Designing a minibinder against a CheA histidine kinase

The target is from the CheA signal transduction histidine kinase of Nocardioides: MEDTMTGRLVAELAAMTRVAADQRHARNTLIRIQHDRREAVLDPDALGKILPAHEVVETFRAVNRAVRAEIWDVAQRCEDLSDGVREVRDLFRAVDADVAERFQALLGGPR

We start from this 71-residue minibinder: MLKEILKKVNEIYDRANQGIQILKDKLVILEDAGETKSDAYKHFAEVVKKVEKVAKEFNKVIKVQEKLLAS

Structure prediction before any mutation:
């Protein structure tokens, strides 16, 4: 009975830890995506006369403008979510430890 | 807060894919014309490949958020 309740709490804390880690990984992935996006450089001079270079370059620039600031925003939101979940998990841990200490005192623990 | 993150990532993904498809259509035109050995084609194809890799990494982020929302 109490072991079942303790097992459920441990599973919930582990799930919070996994969620926070996944959001941290998503944030790190988005930062790497931003870097890789900047490394994908379209050189208009390299296109030569094979394509309408201005149309291709403007399309490429429009895609970059559309996503640059929004990638940073989402990365920040993922980090905030990760940090918030860890804070809640740590609060639950602290409450559980306090309850355990109070039970030890009642059972004749250190005076 | 999670619904907002998922909405934003989906909007980014949709806009990026629309632009990538336009670029891929231009690449197909070069391929149909037999221009696959030129330096210009090779440069353009490599840039498109890099941008497609970026879109695939975006999709992984979307899947993580979708899984969390479903739980």

Every structure and outcome here is computed, not measured.

Our first variant, L30K+V61R, is predicted to diminish binding sharply. In the parent, meaning our best design so far, binder Leu30 rests on target Ile50 and Leu51, and binder Val61 on target Thr29 and Leu30. The variant has no reliable pose, but charges probably suit neither of these largely nonpolar patches.

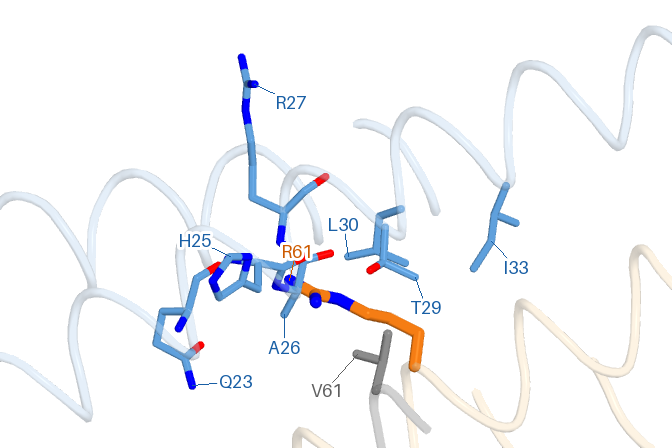
V61R overlaid on the parent's pose near target Thr29 and Leu30, with the old side chain gray, the new orange and the target blue. In every panel, a dashed line is a polar contact in that particular model; some don't hold up in repeat predictions, and the text doesn't count them.

F58K+Q65N is also strongly disfavored by the calculation. The parent's Phe58 nestles among target Leu30, Ile33 and Ile71, while its Gln65 hydrogen-bonds to target Gln23. The new contacts are uncertain. Lysine may fit that greasy cluster poorly, and the shorter asparagine may miss its partner.

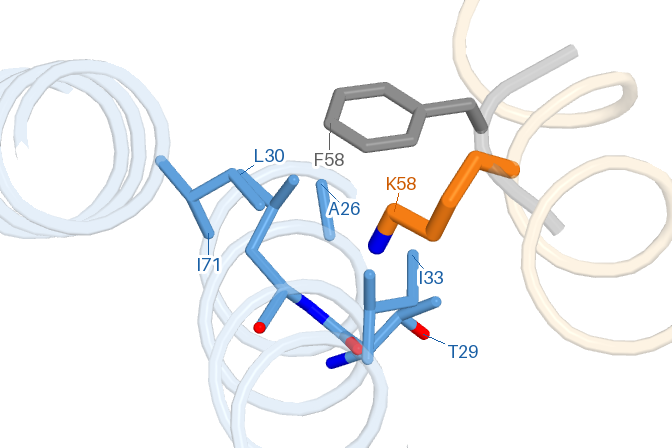
F58K overlaid on the parent's pose, beside target Leu30, Ile33 and Ile71.

I5L+A40F is less likely to bind, by the model. Binder Ile5 lies against target Arg77 and Cys78, and binder Ala40 against target Leu47 and Ile50. Both replacements remain hydrophobic, so shape or bulk may be the trouble, though we have no dependable pose to check.

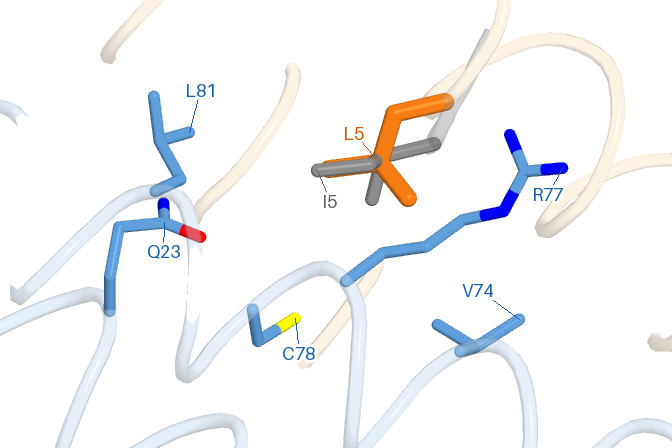
I5L near target Arg77, Cys78 and Leu81.

The calculation heavily disfavors V54Q+E57W. In the parent, Val54 touches target Asp36, and Glu57 touches target Ile33. One position turns polar and the other trades its charge for a large ring, but the variant cannot be placed reliably, leaving the cause open.

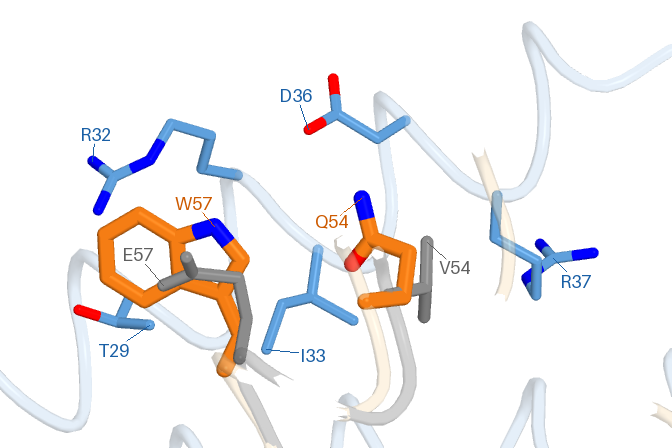
V54Q+E57W overlaid on the parent's pose, near target Ile33 and Asp36.

M1P+K26Y is predicted to be tolerated, without gain, so the parent stays. Binder Pro1 gives up methionine's contact with target Leu81. Binder Tyr26 loses lysine's salt bridge to target Glu55 but lies against target Leu51 and Val56. Together with packing shifts elsewhere, these changes may cancel.

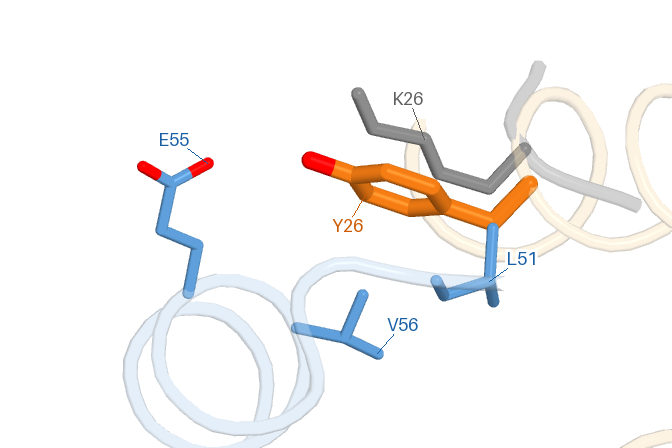
K26Y beside target Leu51, Glu55 and Val56.

M1Y+L23T is predicted to be damaging. Binder Met1 contacts target Leu81, whereas binder Leu23 only grazes target Val56 and Phe60. No trustworthy pose emerges. Threonine suits helices less well than leucine, but either replacement could be responsible.

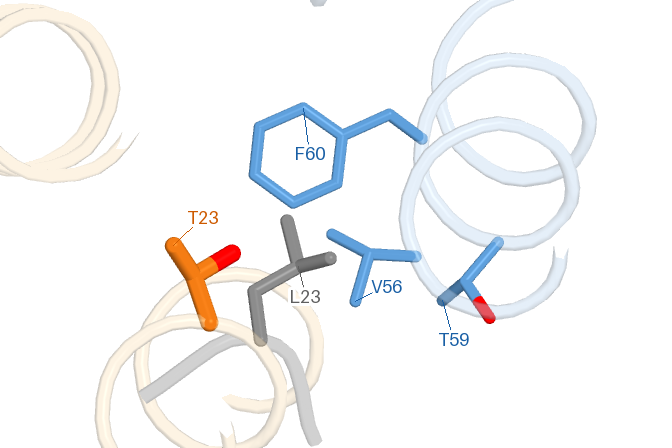
L23T near target Val56, Thr59 and Phe60.

V54F alone leaves predicted binding about the same. The binder's valine touches target Asp36, while the phenylalanine reaches target Ile33, Val63 and Val67. There seems to be room for a ring, but it brings no clear advantage in this parent.

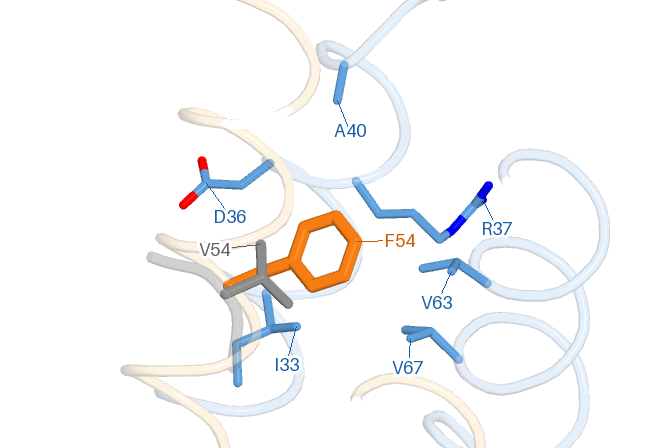
V54F among target Ile33, Asp36, Val63 and Val67.

By the model, L23K+V61M is less likely to bind. It puts a charge near target Val56 and Phe60, and a longer side chain where binder Val61 meets target Thr29 and Leu30. Either might disturb the packing, although the pose is too uncertain to say.

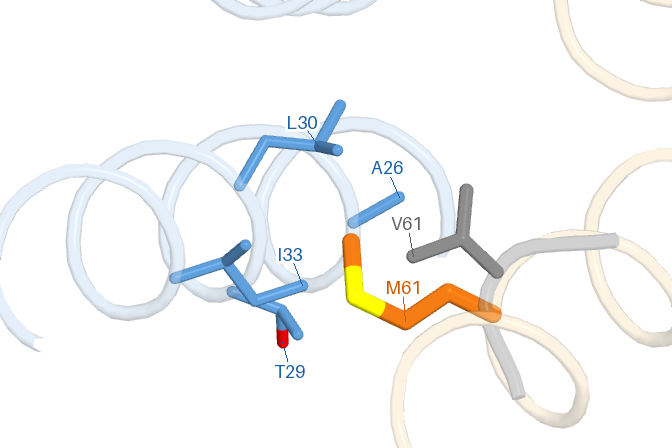
V61M overlaid on the parent's pose, beside target Thr29 and Leu30.

V51H is predicted to boost binding greatly, and becomes the parent. Binder Val51 simply leans on target Phe60. Histidine keeps that contact, adds packing against target Ala40, and hydrogen-bonds to that residue's backbone. A polar ring can serve both a hydrophobic neighbor and a backbone group, which probably explains the gain.

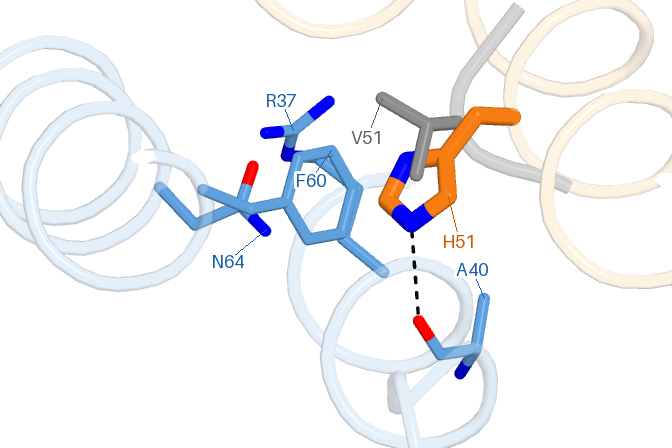
V51H beside target Arg37, Ala40 and Phe60.

H43Y is strongly disfavored by the calculation. Like binder His43, the tyrosine touches target Leu42 and Ala46 and hydrogen-bonds to the backbone of target Asp43. However, packing against Asp43 disappears, and binder Phe44 loses target Leu51 and Val56. The larger ring may unseat this part of the helix.

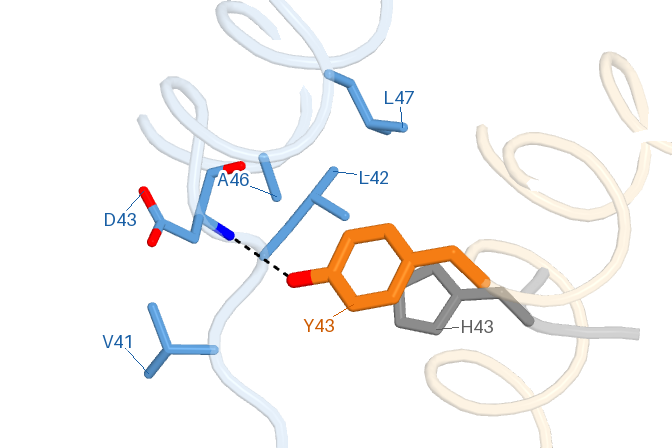
H43Y near target Leu42, Asp43 and Ala46.

K26Y, now by itself, is predicted to be neutral. Binder Lys26 touches target Val56. Tyrosine adds target Leu51, Pro52 and Ala53, plus a hydrogen bond to the backbone of target Ile50. Yet binder Leu30 and Phe44 both lose target Leu51, perhaps offsetting the additions.

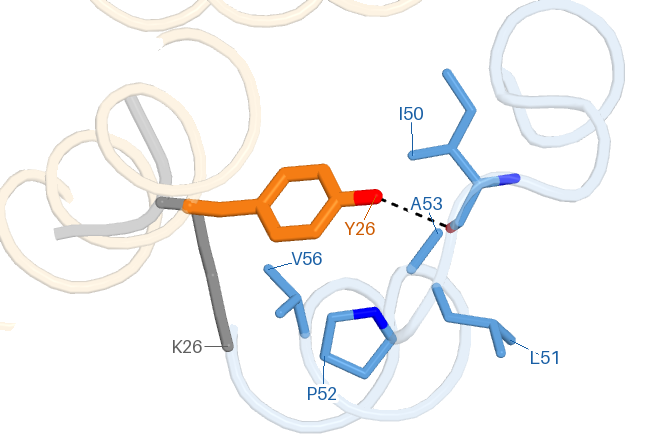
K26Y alongside target Ile50, Leu51, Pro52, Ala53 and Val56.

R15I+V47S is predicted to be very damaging. Isoleucine retains binder Arg15's contact with target Val67 but forfeits its salt bridge to target Glu70. Binder Val47 sits against target Leu42 and Phe60, whereas the small, polar serine scarcely reaches the target. Either loss could matter.

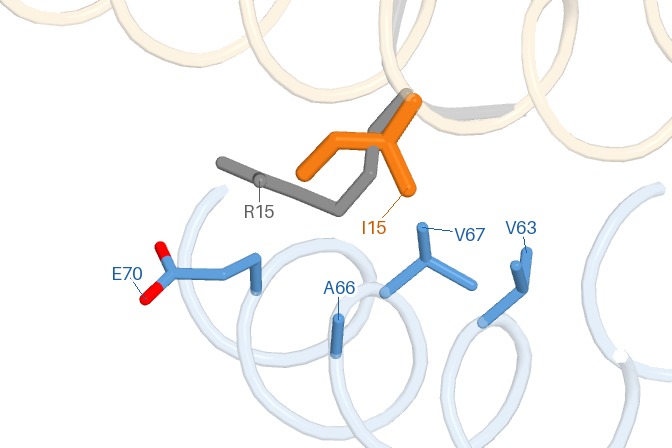
R15I near target Val67 and Glu70.

The calculation favors K8Q+V54F, and we carry both forward. Binder Lys8 holds a positive charge close to target Arg77; glutamine removes that likely repulsion and hydrogen-bonds to target Asp73 and Arg77. At binder position 54, valine's contacts with target Ile33 and Arg37 give way to ring contacts with Asp36, Arg37 and Ala40. V54F alone is neutral in an earlier parent, which points toward glutamine without isolating it.

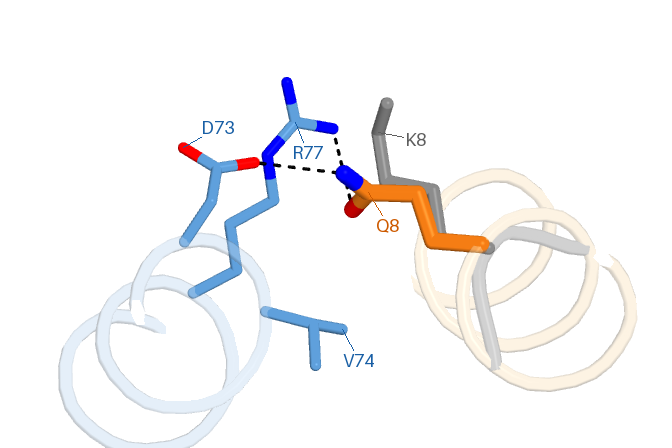
K8Q beside target Asp73, Val74 and Arg77.

With H51F, the design is far less likely to bind, by the model. Phenylalanine still touches target Ala40 and Phe60, and adds Val63, but cannot make histidine's hydrogen bond to the target's Ala40 backbone. Valine cannot either, so we infer that the polar bond matters more than simply having a ring.

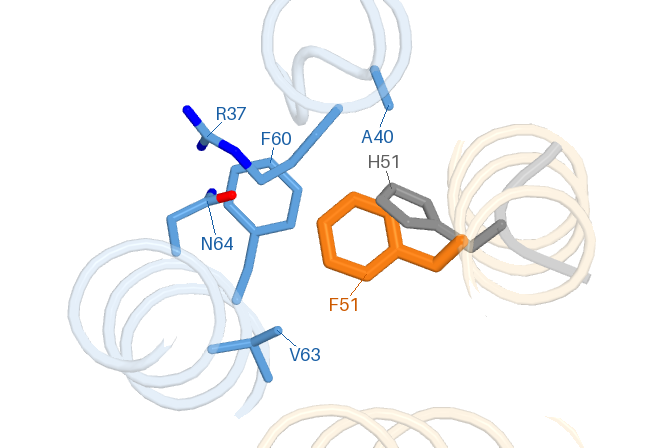
H51F among target Ala40, Phe60 and Val63.

V9K+F58W is predicted to diminish binding severely. Lysine, like binder Val9, meets target Val74, but brings a charge to a nonpolar spot. Tryptophan keeps binder Phe58's contact with target Leu30 while losing Ile33 and Ile71, suggesting that the bigger ring fits poorly. We cannot separate the two effects.

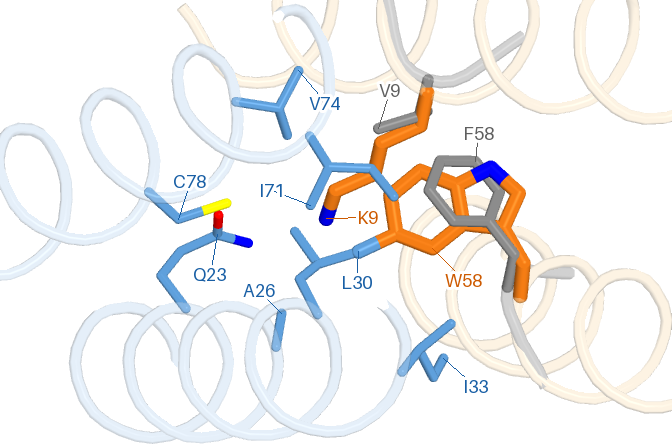
V9K+F58W near target Leu30, Ile33, Ile71 and Val74.

K26Y in the current parent is again predicted to be tolerated, and we keep lysine. Tyrosine preserves the contact with target Val56, and both touches target Leu51 and hydrogen-bonds to its backbone. The contacts do not explain why this brings no benefit.

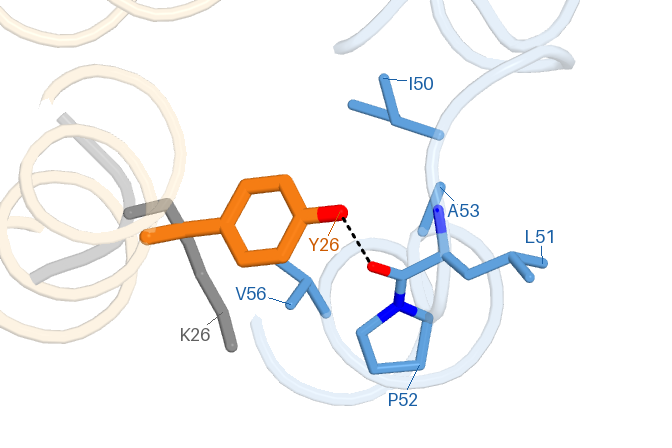
K26Y beside target Leu51 and Val56.

V9L+F44V is predicted to be advantageous and gives us a new parent. Binder Leu9 keeps valine's contact with target Val74 and extends to target Leu30. Binder Phe44 lies against target Leu42, Leu47, Leu51 and Val56, a patch that valine only brushes. Leucine's reach may help, or the smaller valine may ease crowding; neither is tested alone.

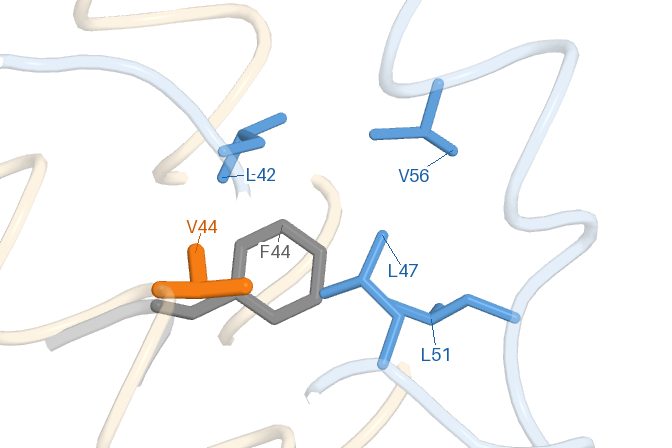
F44V facing target Leu42, Leu47, Leu51 and Val56.

Q8N+V47Q makes little difference to predicted binding and is set aside. The shorter binder Asn8 loses the hydrogen bonds to target Asp73 and Arg77. Binder Gln47 gives up target Phe60 but keeps Leu42 and bonds to the target's Val41 backbone, which may compensate.

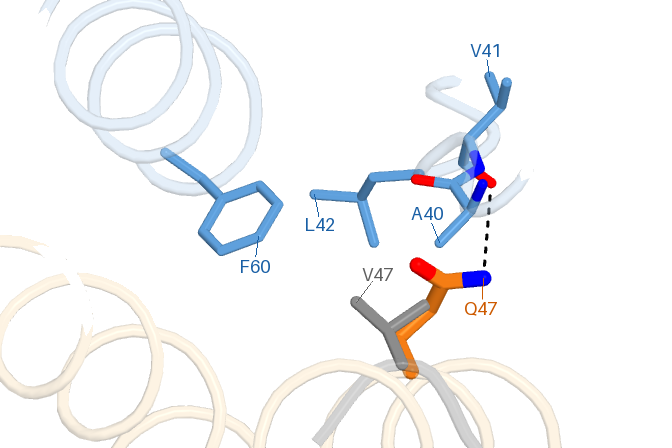
V47Q near target Val41, Leu42 and Phe60.

The calculation neither favors nor disfavors Q8M+K50L, so the parent stands. Binder Met8 replaces glutamine's hydrogen bonds to target Asp73 and Arg77 with packing, while binder Leu50 touches target Ala40 as lysine does. Perhaps shedding the positive charge at binder position 8 matters more than hydrogen bonding.

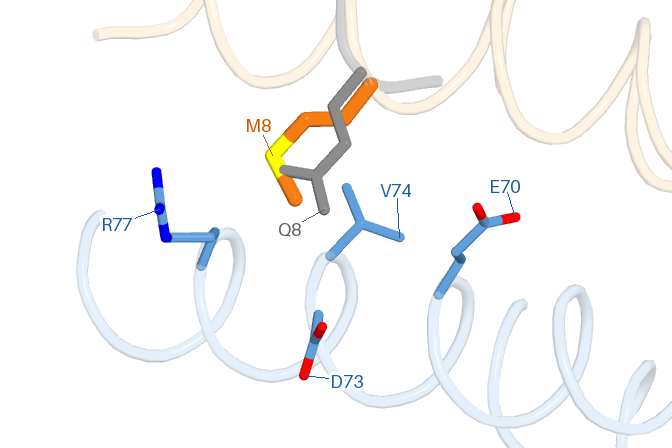
Q8M beside target Asp73, Val74 and Arg77.

Our best design therefore carries K8Q+V9L+F44V+V51H+V54F and is, by the model, far more likely to bind than the start: MLKEILKQLNEIYDRANQGIQILKDKLVILEDAGETKSDAYKHVAEVVKKHEKFAKEFNKVIKVQEKLLAS

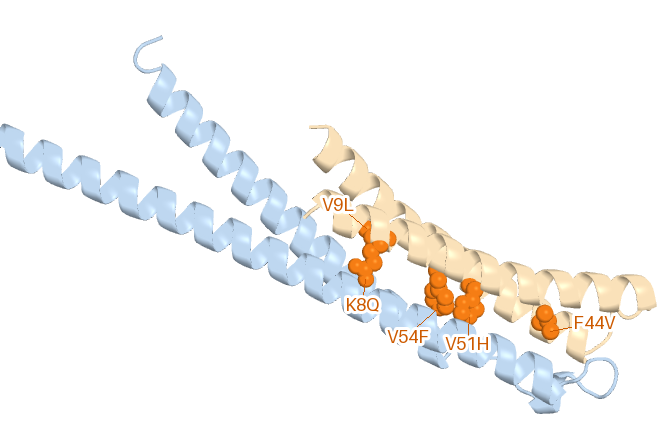
The final complex, with the target pale blue, the binder pale orange and side chains that differ from the start as orange spheres.

So what does this target want? The predictions favor two helices with fitted hydrophobic side chains and well-placed polar groups. The clearest preferences are for binder His51, which touches target Phe60 and bonds to the target's Ala40 backbone, and binder His43, which bonds to the target's Asp43 backbone. Phenylalanine at 51 and tyrosine at 43 are strongly disfavored.

Evidence from paired replacements is less direct. It favors nonpolar binder residues at 9, 58 and 61, around target Leu30, Ile33, Ile71 and Val74, and at 23 and 30, facing target Phe60 and Leu51 respectively. It also favors an uncharged binder residue at 8 beside target Arg77, arginine at 15 opposite target Glu70, and enough side chain at 47 to reach target Leu42. Binder position 26 accepts lysine or tyrosine, and 54 valine or phenylalanine. The predictions argue against putting charge on the hydrophobic patches, and against assuming that a larger ring or an extra contact will help.